A nanobody against an ABM domain-containing protein from Terriglobales

Target sequence: MFVLHVELKVKTGLQQALENTYREVFVPAISPQPGFQSANLLRPVEDGADYRLTLVFDNQSLQQAWVATDVHQQVWPQVESQCVGFSAIGYNTV

Starting nanobody (VHH) sequence: QVQLQESGGGLVQAGGSLRLSCAASGSVSSNGTMGWYRQAPGKQREFVAISYLGKAYYAGSVKGRFTISRDNAKNTVYLQMNSLEPEDTAVYYCNVEQGSDNYWGQGTQVTVSA

Backbone model:
């Protein structure tokens, strides 16, 4: 499987808004995507640390197909606007 | 191991058509993806189209103009490219992804002149 780790640098005071956007906007949008397996938004235990969004797809090409959708173009900016920045690293399971 | 060989690239005028082919040698899983990516000069490689579980998926920039098809008996994937625009100029790469295995062809040049 393909696993994407997205580190989210959330704007101060927008942590709950990010969690709401994740549950109410992002999850409904990604859930029916072909090859989608799971999503988790991880709240850091340590104050000031970044959030992490973990996405699992059957393979990397199916994640790329998701990024290319009109739906992704509509919902990702809503997540991004609550962050000062983000970064992503992809992995394949062994 | 899967080895991929693309063919069908070339020079075409805007509004024209090309058909790319990619023959796979070796075993290709029915649950894998077969598809196409492209890379224009100075840009990152971008998704174009995939065939997955009997369905086709496209990048927004090519939807309605490009058609992917798959011949499982020949282990071959095709990309029919219609209404070509200069912005479609790129090296087109065939891709097979199955489990954690990721296979790429050598690429075929497509050039669309104004």
């Amino acid at each position: 499987m393909f696993v994407l780790h997205v580190e989210l640098k959330v704007k101060t005071g927008l942590q709950q808004a990010l969690e709401n956007t994740y549950r109410e906007v992002f999850v409904p949008a990604i859930s029916p995507q072909p090859g989608f397996q799971s999503a988790n938004l991880l709240r850091p235990v340590e104050d000031g640390a970044d959030y992490r969004l973990t996405l699992v797809f059957d393979n990397q090409s199916l994640q790329q197909a998701w990024v290319a959708t009109d739906v992704h173009q509509q919902v990702w900016p809503q997540v991004e606007s609550q962050c000062v920045g983000f970064s992503a690293i992809g992995y394949n399971t062994v | 191991q899967v080895q991929l060989q693309e063919s069908g690239g070339g020079l075409v005028q805007a509004g024209g058509s090309l058909r790319l082919s990619c023959a796979a040698s070796g075993s290709v899983s029915s649950n894998g993806t077969m598809g196409w990516y492209r890379q224009a000069p100075g840009k990152q490689r971008e998704f174009v189209a995939i065939s997955y579980l009997g369905k086709a998926y496209y990048a927004g920039s090519v939807k309605g103009r490009f058609t992917i098809s798959r011949d499982n008996a020949k282990n071959t994937v095709y990309l029919q490219m219609n209404s070509l625009e200069p912005e479609d100029t790129a090296v087109y790469y065939c891709n097979v992804e199955q489990g954690s295995d990721n296979y790429w062809g050598q690429g075929t040049q497509v050039t669309v002149s104004a």

The site on the target centres on helical residues Q60, S61, L62, Q64, A65, A68 and D70, together with loop residues P34, G35, D58 and N59 and strand residue N92. The binder meets it with all three CDR loops and with framework residues Y37 and F47. Numbering is sequential along each chain and follows no antibody scheme.

Every structure and every effect on binding here is a computer prediction, not a measurement. Each variant makes one substitution in the running best, initially the starting nanobody, and is compared with it.

Problem: What does I50→L do in the binder's CDR2?

Solution: Predicted binding is improved, and this variant becomes the running best. Leucine lies against target S61 and L62, as isoleucine does. Elsewhere, binder Y52 gains contact with target G35, and binder G60 forms a backbone-to-backbone hydrogen bond with target A68. Moving the branch point one carbon away from the backbone may let the same hydrophobic bulk fit better, so that the surrounding surfaces settle together.

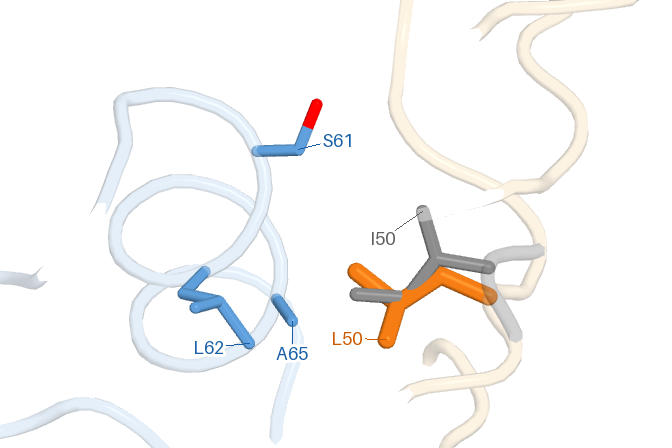
Binder I50→L beside target S61, L62 and A65, with the old side chain gray, the new one orange and target residues blue. Each close-up shows one of several predicted models, with close polar atoms joined by dashes; the text follows the consensus of the predictions, so the two can differ.

Problem: How does the design fare with Y57→R in CDR2?

Solution: It is predicted to bind worse, so tyrosine stays. Both side chains touch target P34, and the variant even adds a contact between binder L50 and target A65. Aromatic rings stack well on proline, and a flexible, charged arginine is probably a poorer partner for that nonpolar ring.

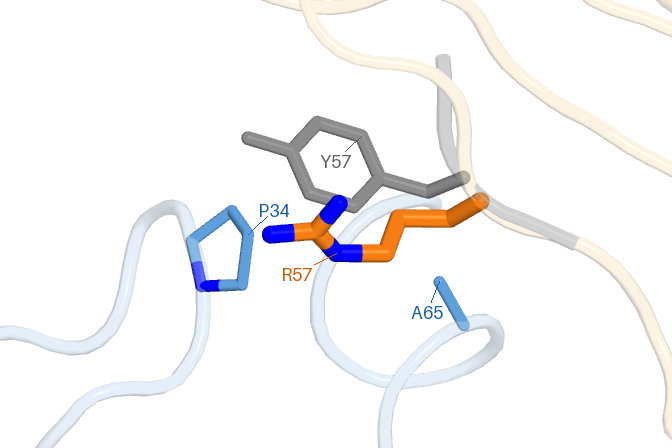
Binder Y57→R with target P34 and A65.

Problem: What follows from N102→D in CDR3?

Solution: The predicted effect is strongly negative, and the substitution is dropped. Asparagine only grazes target Q60, and aspartate has no consistent contact with the target. So small a contact does not explain so large a loss. One possibility is that the added negative charge unsettles CDR3, which already carries E97 and D101.

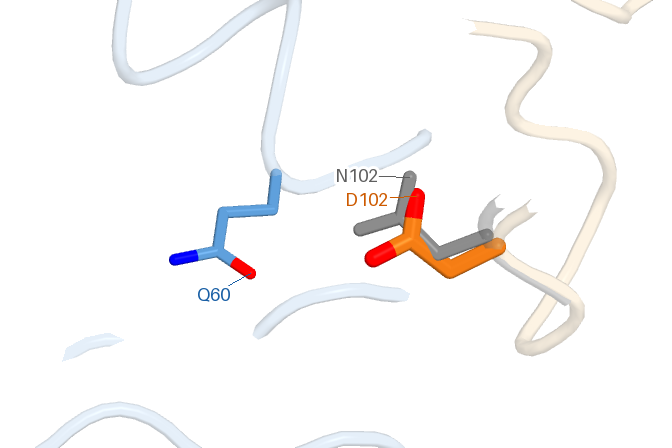
Binder N102→D with target Q60.

Problem: What happens with L50→P in CDR2?

Solution: This is predicted to be very damaging, and leucine is kept. Where leucine rests against target S61 and L62, the proline variant cannot be placed reliably on the target, so its contacts are unknown. Proline is shorter, lacks a backbone NH and restricts the chain's geometry, so it may both leave a gap and distort the start of CDR2.

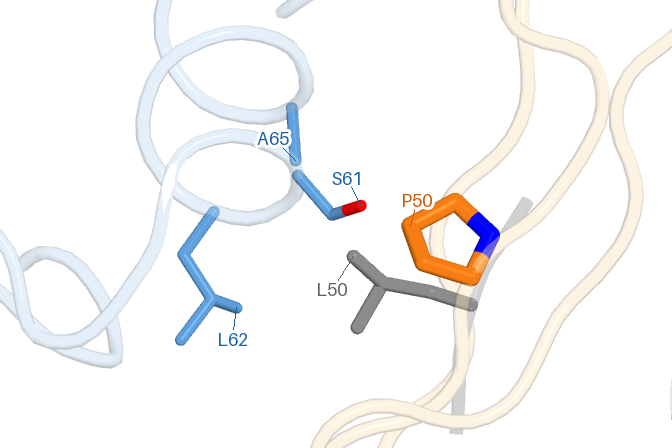
Binder L50→P with target S61, L62 and A65.

Problem: What is the effect of S100→G in CDR3?

Solution: Predicted binding is essentially unchanged, and the running best stands. Serine sits against target N92, whereas glycine, with no side chain, only brushes it. That contact apparently contributes little.

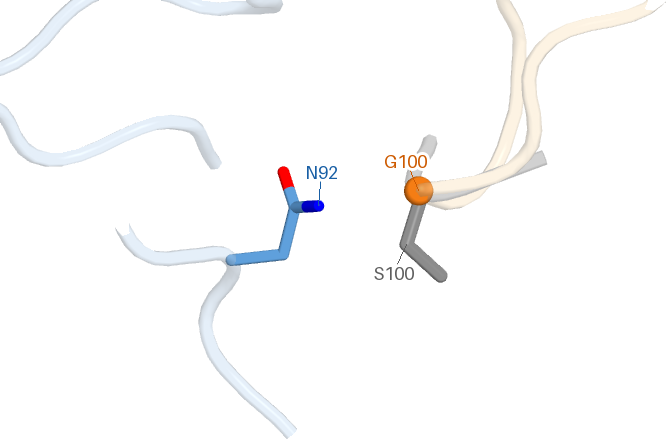
Binder S100→G with target N92.

Problem: How does L50→Y in CDR2 compare with the running best?

Solution: The variant is predicted to bind far worse and is set aside. No dependable binding position emerges for it. The large, rigid ring probably cannot fit where leucine meets target S61 and L62. Taken with isoleucine and proline, this suggests a space that is selective for both size and shape.

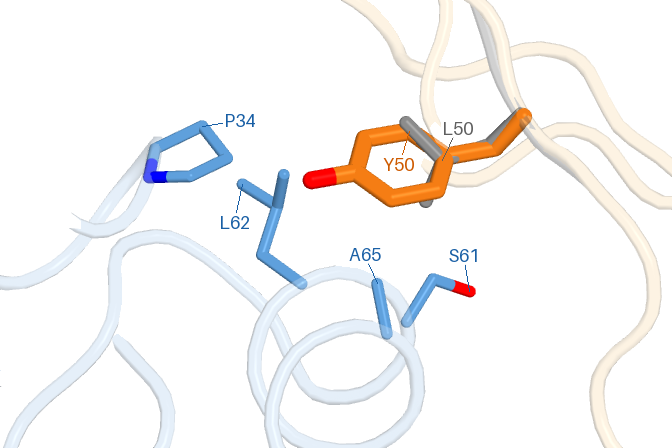
Binder L50→Y, laid onto the earlier design's pose, with target P34, S61, L62 and A65.

Problem: What comes of Y57→F in CDR2?

Solution: Predicted binding is reduced, and tyrosine remains. Phenylalanine keeps the contact with target P34 and adds one with target A65. Binder K63 also gains a salt bridge to target D70, but the backbone hydrogen bond between binder G60 and target A68 is lost.

The new contacts evidently do not make up for the change. Since arginine also falls short, the position seems to prefer the ring and hydroxyl together, although the hydroxyl shows no hydrogen bond to the target.

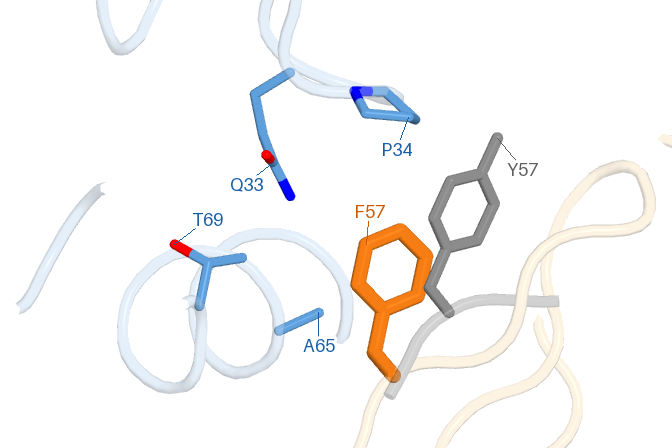
Binder Y57→F with target Q33, P34, A65 and T69.

Problem: What does E97→M do in CDR3?

Solution: It has a large negative effect on predicted binding and is not carried forward. Glutamate lies along target N59 and Q60 and hydrogen-bonds to S61 and to the backbone of Q60 and S61, while its own backbone bonds to N59. Methionine touches the same target residues but makes none of these hydrogen bonds.

The first turn of a helix exposes backbone NH groups that a carboxylate is well suited to accept bonds from. Glutamate probably caps the target helix in this way, which a nonpolar side chain of similar length cannot do.

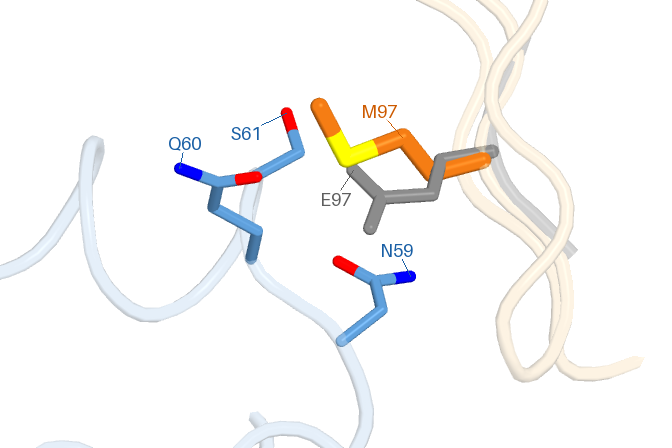
Binder E97→M with target N59, Q60 and S61.

Problem: How does the design respond to S100→V in CDR3?

Solution: The substitution is predicted to be tolerated, with no clear gain, so serine stays. Valine leans on target N92 just as serine does. With glycine, serine and valine all about equal, neither a hydroxyl nor a little hydrophobic bulk seems to matter here.

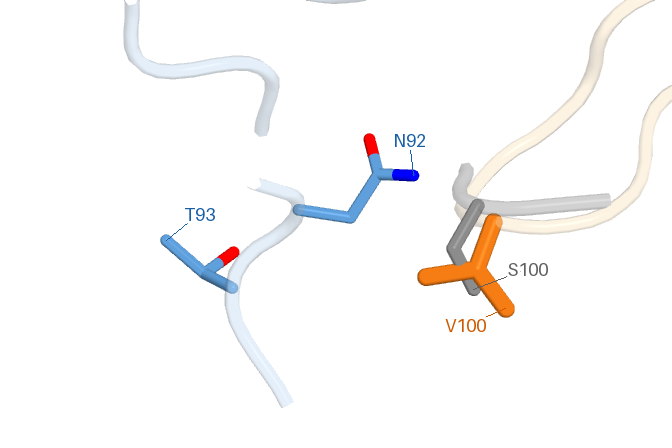
Binder S100→V with target N92 and T93.

Problem: What is the result of Y52→M in CDR2?

Solution: Predicted binding is greatly reduced, and tyrosine is retained. Its ring covers target P34, G35 and L62, and it hydrogen-bonds to target D58. With methionine, the arrangement of the complex becomes uncertain. A slender, flexible side chain offers neither the broad face nor the hydroxyl, which probably accounts for the loss.

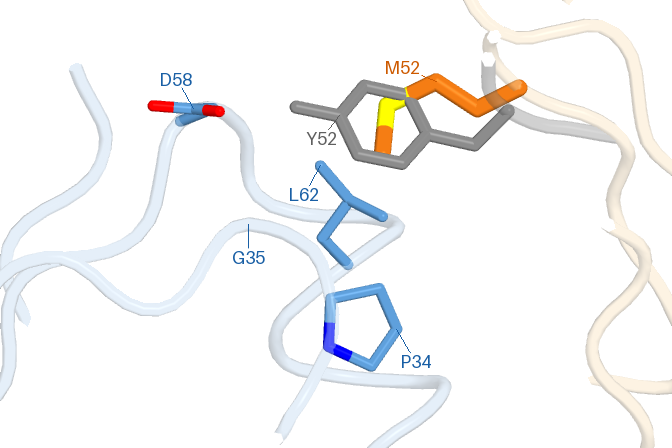
Binder Y52→M, laid onto the earlier design's pose, with target P34, G35, D58 and L62.

Problem: What happens with A59→R in CDR2?

Solution: This is predicted to be advantageous, and the variant, which also carries L50, becomes the running best. Alanine hardly reaches target A68, while arginine makes solid contact with it. No salt bridge appears, so the benefit may come from the long side chain covering more of the target's surface.

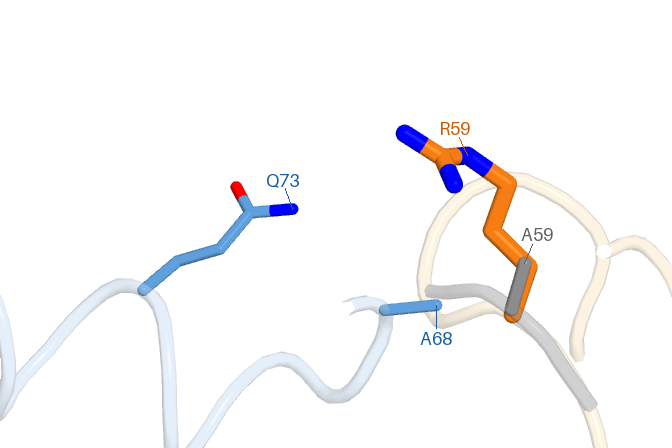
Binder A59→R with target A68 and Q73.

Problem: What follows from G99→S in CDR3?

Solution: Predicted binding stays about the same, and glycine is kept. Glycine skims target N59, and serine has no lasting contact with the target. The loop appears to accept a small side chain here without putting it to use.

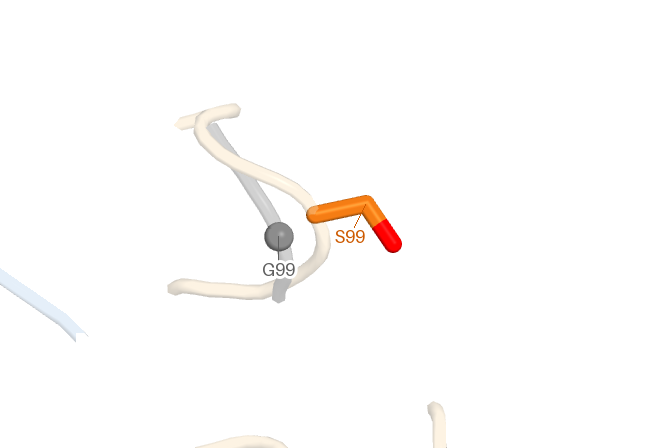
Binder G99→S, with no target residue close enough to be drawn.

Problem: How does the design fare with Y52→R in CDR2?

Solution: It is predicted to bind much worse, and the running best is unaltered. Arginine touches target D58 and L62 and replaces tyrosine's hydrogen bond to D58 with a salt bridge, but it loses target P34 and G35. Pairing with the acid is apparently not enough without a ring against that loop.

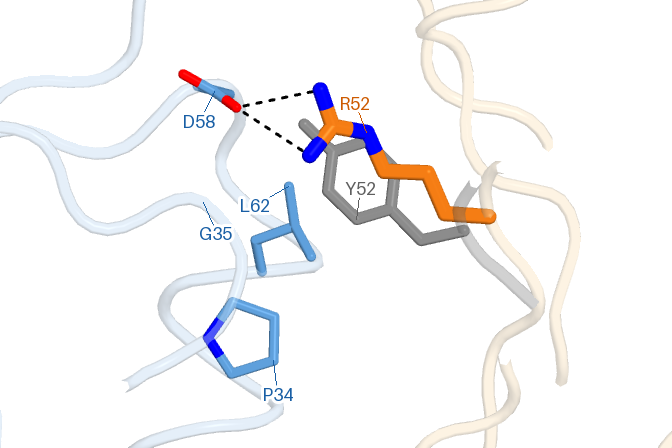
Binder Y52→R with target P34, G35, D58 and L62.

Problem: What is the effect of Y52→L in CDR2?

Solution: The change is predicted to be severely damaging and is discarded. The variant has no trustworthy placement on the target. Leucine is hydrophobic, but it is shorter than tyrosine and cannot hydrogen-bond to target D58 through its side chain. Together, methionine, arginine and leucine suggest that this spot wants a flat ring with a polar tip, though they do not separate the value of those two features.

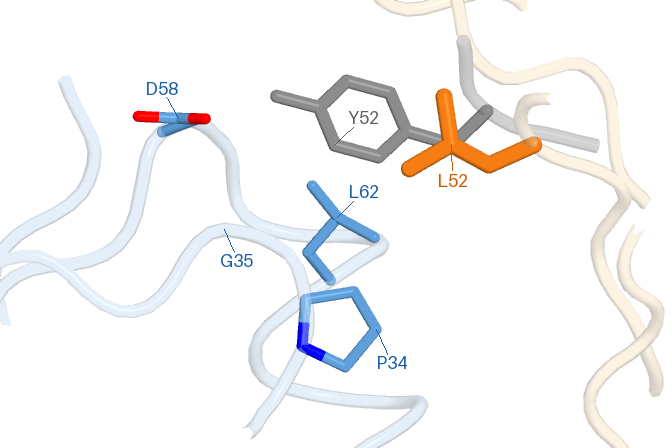
Binder Y52→L with target P34, G35, D58 and L62.

Problem: What comes of L53→K in CDR2?

Solution: The predicted effect is positive, and lysine joins L50 and R59 in the new running best. Neither leucine nor lysine keeps up a contact with the target, so contacts do not explain the gain. Lysine may suit an exposed position better, or act at a distance on acidic target residues such as D58, but both ideas are conjecture.

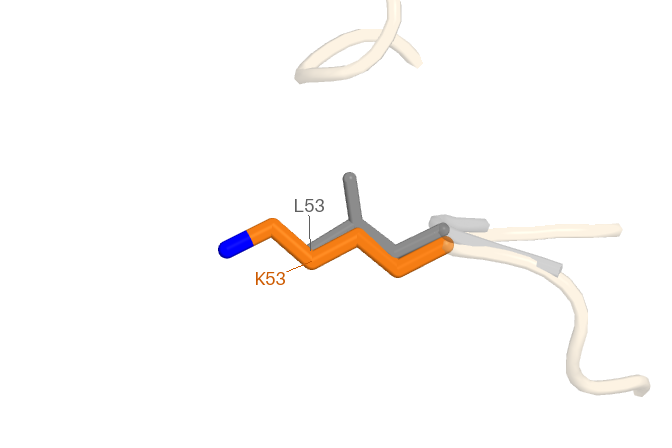
Binder L53→K, with no target residue close enough to be drawn.

Problem: What does S30→T do in CDR1?

Solution: It is predicted to be neutral, and serine stays. Neither residue is in regular contact with the target, so the extra methyl group probably has nothing to act on.

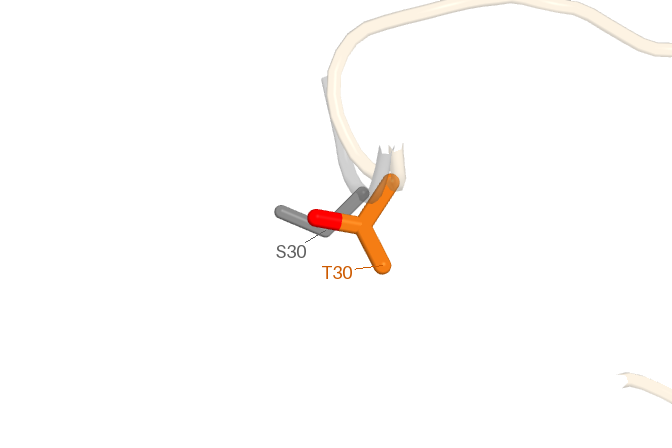
Binder S30→T, with no target residue close enough to be drawn.

The best design overall carries I50→L, L53→K and A59→R. It is predicted to bind far better than the starting nanobody, and its modelled interface is a confident one.

Final sequence: QVQLQESGGGLVQAGGSLRLSCAASGSVSSNGTMGWYRQAPGKQREFVALSYKGKAYYRGSVKGRFTISRDNAKNTVYLQMNSLEPEDTAVYYCNVEQGSDNYWGQGTQVTVSA

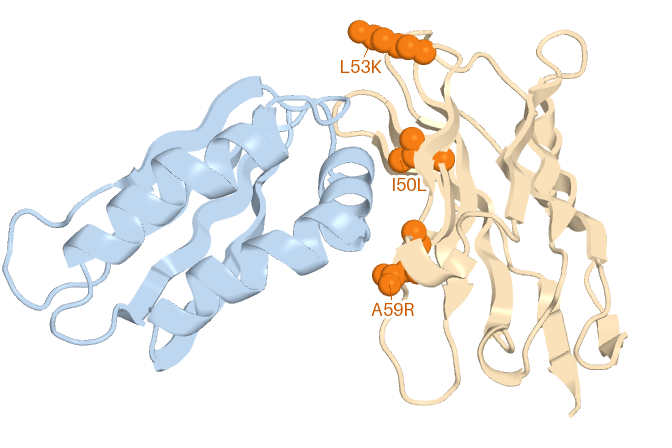
The whole final complex, with the target pale blue, the binder pale orange and the side chains that differ from the start as orange spheres.

For this target, the predictions favor a polar anchor beside a closely fitted nonpolar patch. The anchor is binder E97, whose carboxylate meets the start of the target helix at Q60 and S61. In the patch, binder position 50 does best with leucine against target S61 and L62. Position 52 wants tyrosine, spanning target P34, G35 and L62 and bonding to D58, and position 57 prefers tyrosine against target P34.

Around this core, binder Y37 and N95 hydrogen-bond to target S61, binder T33 bonds to target N59, and binder F47 covers target Q64, A65 and A68. These positions are not varied, so their importance is inferred from contacts alone. Toward the edge, the predictions favor arginine at binder 59, reaching target A68, and lysine at binder 53, for reasons the contacts leave open. Binder positions 30, 99 and 100 tolerate the small substitutions tried.

The predictions argue against proline or a bulky ring at binder 50, nonaromatic replacements at 52, arginine or phenylalanine at 57, loss of the hydrogen-bonding side chain at 97, and aspartate at 102. They also warn against trusting a new salt bridge or added contact when it comes at the cost of an existing close fit or hydrogen bond.